# Designing a nanobody against ribosomal silencing factor RsfS

The target is bacterial RsfS: MEKLKLIKELLENKKAEDIVILDVSKLTNLADYFVIATANSTTHARALADYLEEELEKRGIEIDHIEGKDYGHWILIDLIDTIVHIFTPETREYYGLEWIWADAKKMEV

The starting nanobody, numbered sequentially like the target, is: QLQLVESGGGLVQAGGSMRLSCAASRNIADAIVGWHRQAPGKQRELVAKIIGESTSYADSVKGRFTISRDNTKNTVYLQMNSLKVEDTAVYYCAALFPRETALYWGQGTQVTVSS

Folding the sequences together gives this model.
Amino acid sequence: MEKLKLIKELLENKKAEDIVILDVSKLTNLADYFVIATANSTTHARALADYLEEELEKRGIEIDHIEGKDYGHWILIDLIDTIVHIFTPETREYYGLEWIWADAKKMEV
Amino acid sequence: QLQLVESGGGLVQAGGSMRLSCAASRNIADAIVGWHRQAPGKQRELVAKIIGESTSYADSVKGRFTISRDNTKNTVYLQMNSLKVEDTAVYYCAALFPRETALYWGQGTQVTVSS
């Protein structure tokens, strides 16, 4: 809960849009939460990822890996129990709620 | 990298049964696997999904279709019973790994239900 709140605040600080937090703990053992956010460009997505990495490391939050920064349209930040997904808008529509997230419960944080 | 190969499609009479298979080239236990279909003139739709032990279905197929997986064979199945003409479509297997930025699709298999 505190980690999710921090991630949401950091994303908001750098103007990520359409931030959604999903509880996936009852769907899989791979993670407890997905955090999904939209960046307006690949440059914005990379900046969000870099900002999150820097700020989370300052606070001693373990980052397992970051993936997709070169592509920039879908960046994943693996925080072990929480997976952050940063999409550009068209890419979010393509991979989004129609098939991955349809059954997950949206959370308010 | 992942290759997905669908099999089991074909022509079937209404009321009949058919089982589709989606064979994966590597372990997919950690993947979200879905069966989608696209009927002529319609948008592709998710019909069944499996994540871990959890399954879910589109309303139009509940009670008739069953998704399952055999992780020892890296294979996901779609058992289709009580088939209707409106089930006619190309069926696609897709796998997404939630800890990767990777979504993989199969080539699709045609299912045709005749009255």

Every structure and binding effect here is a computed estimate, presumably reasonable but not measured.

## CDR3 and its surroundings

Round 1. The binder's Leu103 rests against target Tyr95 and Trp99, while its Glu100 grazes target Glu67, Trp74 and Leu76. What follows from Leu103 to Thr and Glu100 to Asp?

Prediction: The variant ranks worse than the start and has no reliable pose. Threonine may cover the aromatic rings less well than leucine.

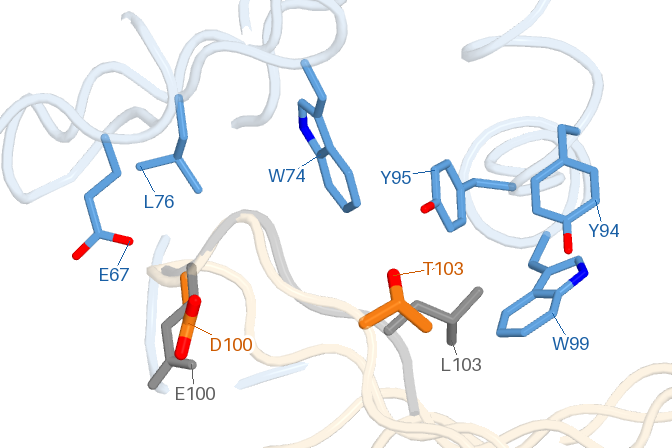
Leu103 to Thr and Glu100 to Asp near target Tyr95 and Glu67, with old side chains gray, new ones orange and target residues blue. Throughout, dashed lines are the polar contacts of just the one model drawn; the discussion ignores those that don't recur across predictions.

Round 2. Binder Arg99 forms a salt bridge with target Asp78 and hydrogen bonds with target Leu30, His65 and Ile80. Binder Asp30 touches target Leu30, and binder Ile32 touches target Trp99. How do Arg99 to Ser, Asp30 to Thr and Ile32 to Val fare?

Prediction: Together they are predicted to be harmful, and the binder's placement becomes uncertain. Serine is probably too short to reach arginine's partners.

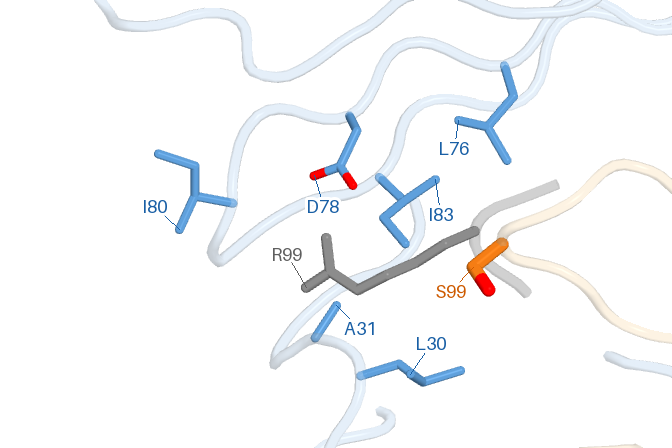
Arg99 to Ser near target Asp78 and Ile80.

Round 3. Binder Leu96 lies against target Trp74 and Trp99, and binder Ala102 skims that same Trp74. What if Leu96 to Lys and Ala102 to Ile accompany Arg99 to Trp and Leu103 to Ile?

Prediction: The modelled interface deteriorates, leaving no dependable contacts. Lysine may bury a charge, and tryptophan cannot replace the salt bridge.

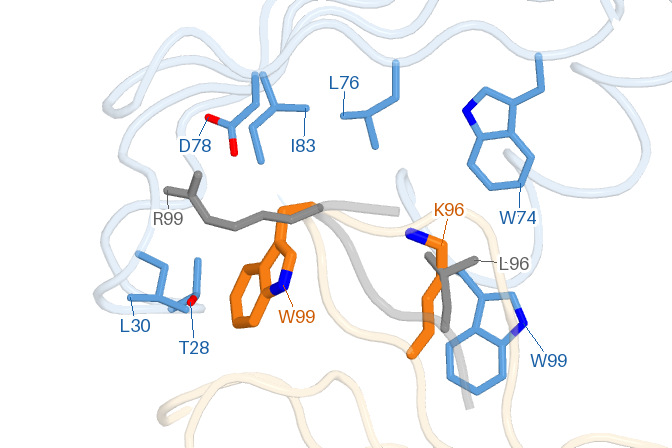
Arg99 to Trp and Leu96 to Lys near target Asp78 and Trp74.

## CDR2 and CDR1

Round 4. Binder Ile51 contacts target Leu27, and binder Ser56 hydrogen-bonds to target Asp103. What comes of Ile51 to Leu, Ser56 to Asp and Glu100 to Asp?

Prediction: Predicted affinity is lower, with no clear binding arrangement. An aspartate at position 56 plausibly repels target Asp103.

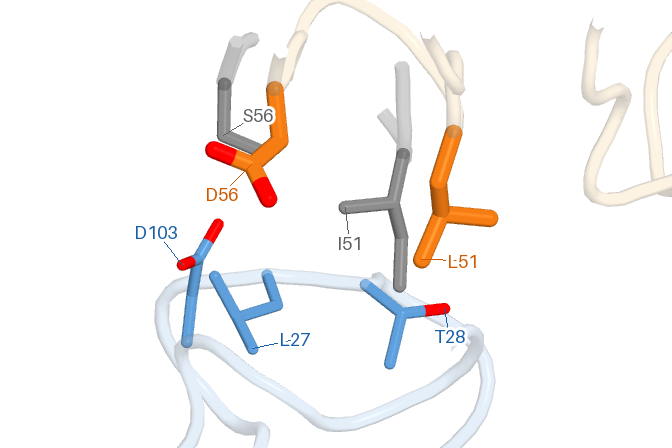
Ile51 to Leu and Ser56 to Asp near target Leu27 and Asp103.

Round 5. Target Trp99 meets binder Ile32 and, faintly, binder Gly34. How does the design respond to Ile32 to Leu and Gly34 to Lys?

Prediction: It ranks worse, so the start remains the best design so far. No convincing pose emerges, perhaps because lysine needs room that glycine does not.

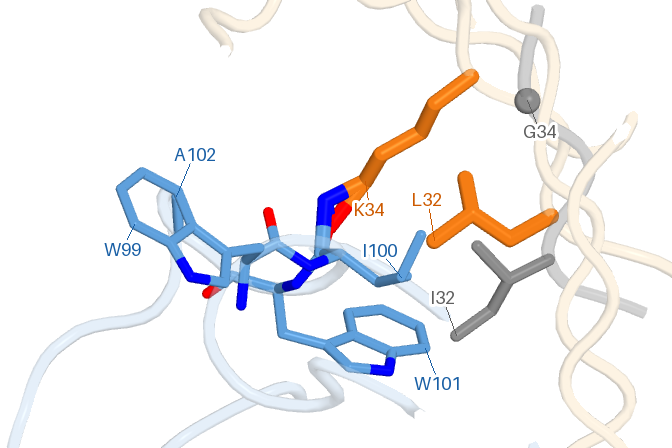
Ile32 to Leu and Gly34 to Lys near target Trp99.

## The middle of CDR3

Round 6. Binder Pro98 sits on target Leu30 and Phe34, and binder Thr101 on target Glu67, Trp74 and Leu76. What happens with Pro98 to Ile, Thr101 to Val, Glu100 to Arg and Ser56 to Pro?

Prediction: The modelled interface improves, and all four substitutions are carried forward. Ile98 and Val101 keep the old partners, and Val101 adds a backbone hydrogen bond to target Glu67. Arg100 forms a salt bridge with that glutamate, while Pro56 loses the bond to target Asp103. More hydrophobic packing and complementary charge may outweigh that loss.

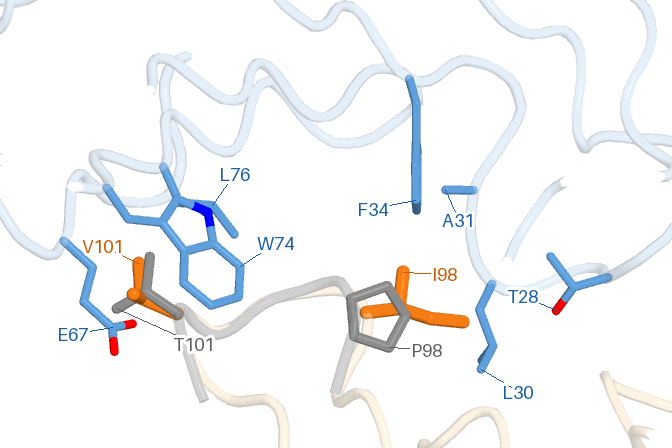
Thr101 to Val and Pro98 to Ile near target Trp74 and Phe34.

Round 7. With those contacts in place, what is the effect of Ile98 to Phe, Arg100 to Val and Val101 to Ile?

Prediction: This ranks worse than the round 6 design. Phe98 and Ile101 retain their partners, and Ile101 also reaches target Ile75, but Val100 gives up the salt bridge. Extra bulk apparently does not compensate.

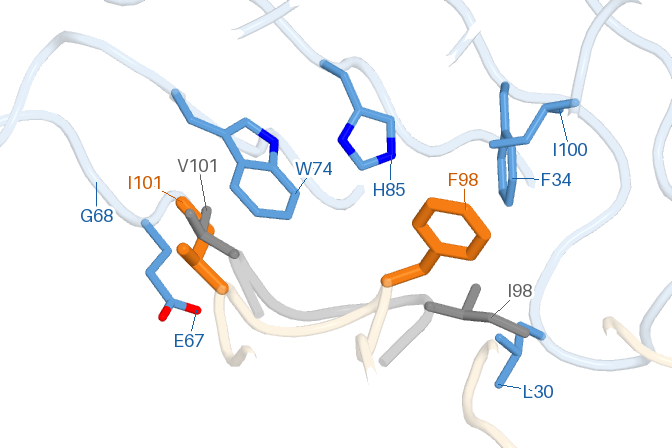
Ile98 to Phe and Val101 to Ile near target Phe34 and Trp74.

Round 8. Binder Arg99 and Arg100 pair with target Asp78 and Glu67, while binder Ala102 brushes target Trp74. What about Arg99 to Val, Arg100 to Ile and Ala102 to Phe?

Prediction: Predicted affinity is far lower, and the pose is unresolved. Nonpolar side chains probably leave both acidic groups without partners.

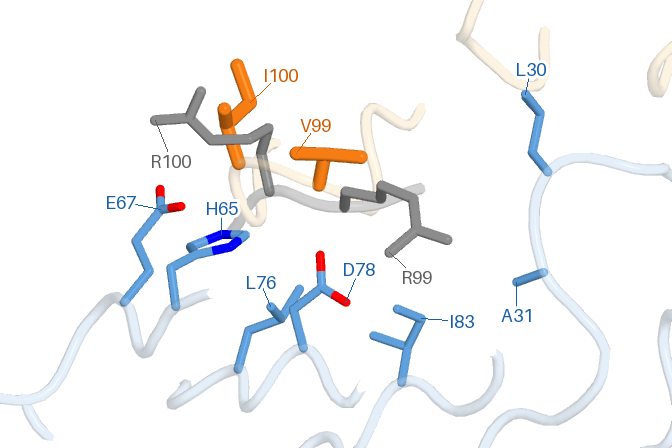
Arg99 to Val and Arg100 to Ile, laid onto the earlier design's pose, near target Asp78 and Glu67.

Round 9. Binder Arg100 and Val101 both engage target Glu67, with the valine also covering target Trp74 and Leu76. Where do Arg100 to Gln and Val101 to Tyr lead?

Prediction: The pair is predicted to be advantageous and is kept. Tyr101 covers the same patch plus target Gly68, and hydrogen-bonds to the backbone of target Trp74. Gln100 makes no lasting contact, and binder Ile98 leaves target Leu30. Tyrosine's reach may more than repay the lost salt bridge.

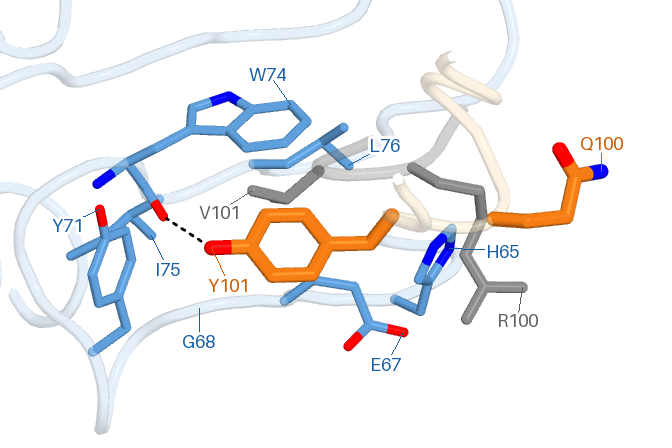
Val101 to Tyr and Arg100 to Gln near target Glu67, Gly68 and Trp74.

## Binder Leu96 and its neighbours

Round 10. Binder Leu96 now contacts target Trp74 and Tyr95, binder Ile98 meets target Phe34, and binder Tyr57 grazes target Trp99. How do Leu96 to Ile, Ile98 to Leu and Tyr57 to Phe fare?

Prediction: They rank far worse than the round 9 design, with no trustworthy pose. Leucine and isoleucine differ only in branching, so shape may matter here.

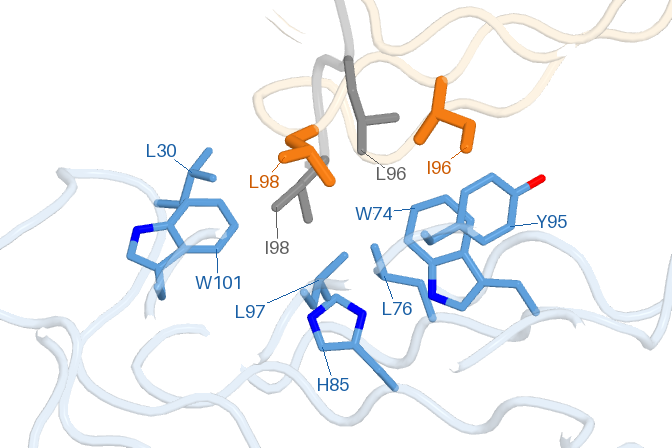
Ile98 to Leu and Leu96 to Ile near target Trp74 and Tyr95.

Round 11. Binder Leu103 only skims target Tyr94 and Tyr95, while binder Leu96, Ile98 and Tyr101 lie against aromatic rings. What follows from Leu96 to Phe, Ile98 to Phe, Tyr101 to Ile and Leu103 to Met?

Prediction: The set is predicted to be very damaging, and the complex is poorly defined. The phenylalanines may crowd the site, while isoleucine lacks tyrosine's hydroxyl.

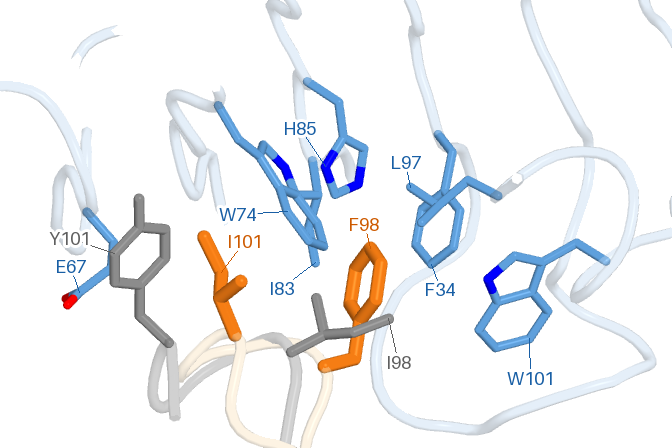
Ile98 to Phe and Tyr101 to Ile near target Phe34 and Trp74.

Round 12. What of just Leu96 to Phe, beside target Trp74, and Gln100 to Arg, where the glutamine has no steady partner?

Prediction: The modelled interface deteriorates sharply, without a credible pose. Since Arg100 is accommodated in round 6, the bulkier Phe96 is the likelier cause.

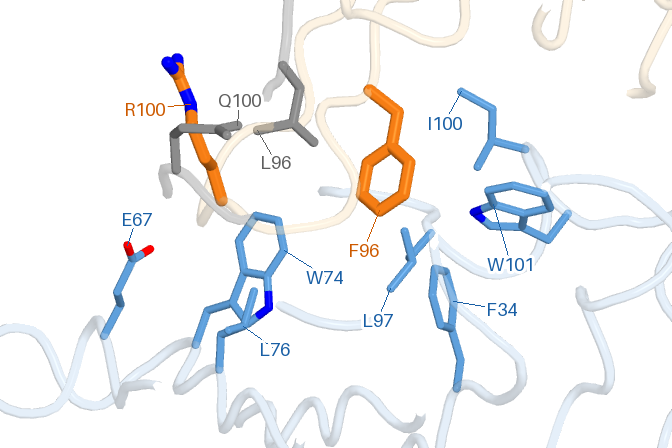
Leu96 to Phe and Gln100 to Arg near target Trp74 and Glu67.

## Binder position 49, CDR2 and CDR3

Round 13. Binder Lys49 lies along target Trp99 and Ile100 and bonds to the backbone of target Tyr95. Binder Arg99 still pairs with target Asp78, and binder Tyr101 covers target Trp74. What results from Lys49 to Tyr, Arg99 to Gln and Tyr101 to Arg?

Prediction: This ranks far better and becomes the best design so far. Tyr49 rests on target Trp99 and Ile100, Gln99 hydrogen-bonds to target His65 and Asp78, and Arg101 lies across target Glu67, Trp74 and Leu76. Binder Ile98 trades target Phe34 for Leu30 and Trp74. A ring at 49 may suit its hydrophobic neighbours better than a charge, although no single substitution can be credited.

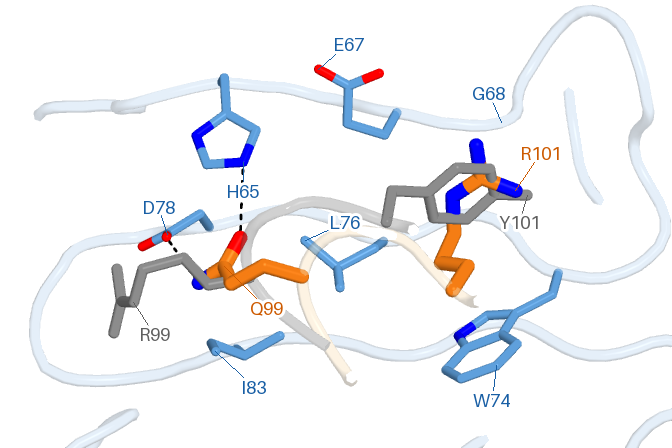
Tyr101 to Arg and Arg99 to Gln near target Glu67, His65 and Asp78.

Round 14. Binder Tyr49 and Pro56 share target Trp99 and Ile100, while binder Ile51 touches target Leu27, Ile100 and Trp101. What do Tyr49 to Trp, Ile51 to Leu and Pro56 to Leu do?

Prediction: Predicted affinity is much lower, and the binder cannot be placed reliably. Larger side chains may overfill this patch.

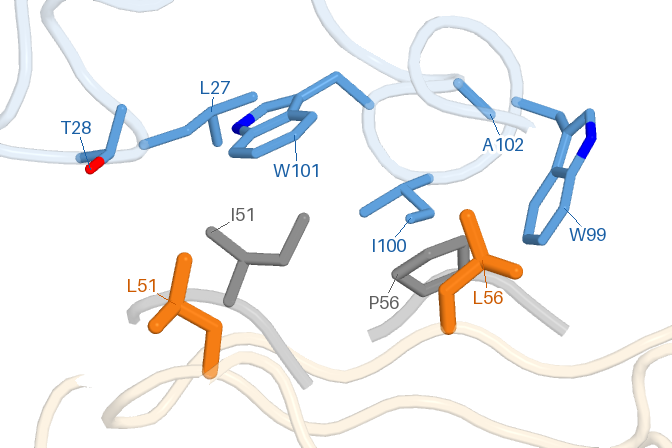
Pro56 to Leu and Ile51 to Leu near target Trp99 and Leu27.

Round 15. Binder Ser54 hydrogen-bonds to target Asp103, and binder Tyr57 lightly brushes target Trp99. How about Ser54 to Thr and Tyr57 to Leu, with Tyr49 to Leu and Ile51 to Leu?

Prediction: The combination is predicted to be strongly harmful. With no settled pose, contacts cannot explain why.

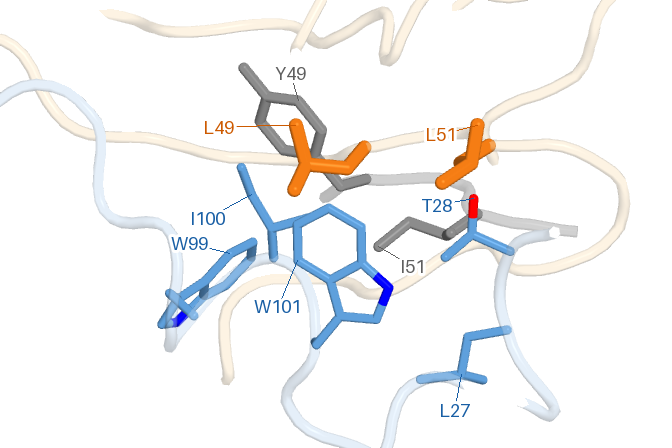
Ile51 to Leu and Tyr49 to Leu near target Leu27 and Ile100.

Round 16. Binder Ile98 nestles among target Leu30, Trp74, Leu97 and Trp101. What if Ile98 to Gly joins three reversions, Tyr49 to Lys, Pro56 to Ser and Gln99 to Arg?

Prediction: The variant ranks far worse, and its pose shifts. Lys49 and Arg99 form salt bridges with target Asp103 and Asp78, but Gly98 and Ser56 hardly reach the target, and binder Leu46 loses target Trp99 and Ile100. The charge pairs seem not to replace the lost packing.

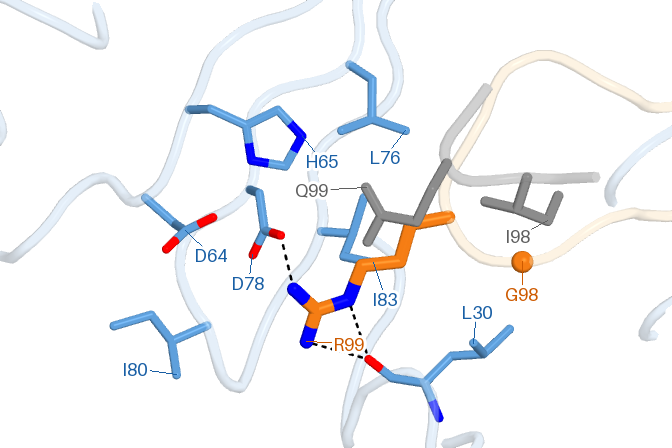
Gln99 to Arg and Ile98 to Gly near target Asp78 and Leu30.

Round 17. With binder Tyr49 on target Trp99 and Ile100, and binder Ser54 bonded to target Asp103, what comes of Tyr49 to His and Ser54 to Arg?

Prediction: The modelled interface deteriorates greatly, and its geometry is uncertain. Histidine offers less hydrophobic surface, and arginine may be too long despite its complementary charge.

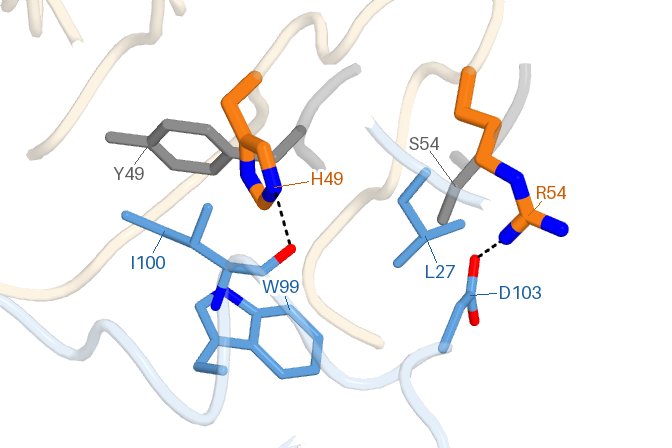
Ser54 to Arg and Tyr49 to His near target Asp103 and Trp99.

## The whole interface

The round 13 design is the overall best, ranking far better than the start, with a moderately confident predicted interface. It carries Lys49 to Tyr, Ser56 to Pro, Pro98 to Ile, Arg99 to Gln, Glu100 to Gln and Thr101 to Arg.

Its sequence is: QLQLVESGGGLVQAGGSMRLSCAASRNIADAIVGWHRQAPGKQRELVAYIIGESTPYADSVKGRFTISRDNTKNTVYLQMNSLKVEDTAVYYCAALFIQQRALYWGQGTQVTVSS

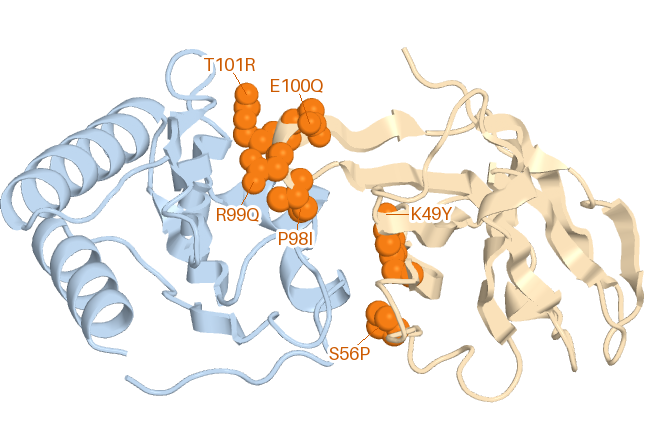
The final complex, with the target pale blue, the binder pale orange and side chains that differ from the start as orange spheres.

Because substitutions always come in groups, preferences at single positions are inferences. The predictions favor close hydrophobic cover of target Trp99, Ile100 and Trp101, supplied by binder Leu46, Tyr49, Ile51 and Pro56, with the small, polar Ser54 bonding to target Asp103.

In CDR3, they favor Leu96 and Ile98 against target Trp74, and a long hydrogen-bonding side chain at 99 for target Asp78, which need not be charged. Binder position 101 should span target Glu67, Trp74 and Leu76, as tyrosine and arginine do, while a salt bridge from binder position 100 appears dispensable.

The predictions disfavor combinations that replace binder Leu96 or Ile51, put glycine or phenylalanine at 98, make 99 short or hydrophobic, or place an acid or a bulky side chain at 56.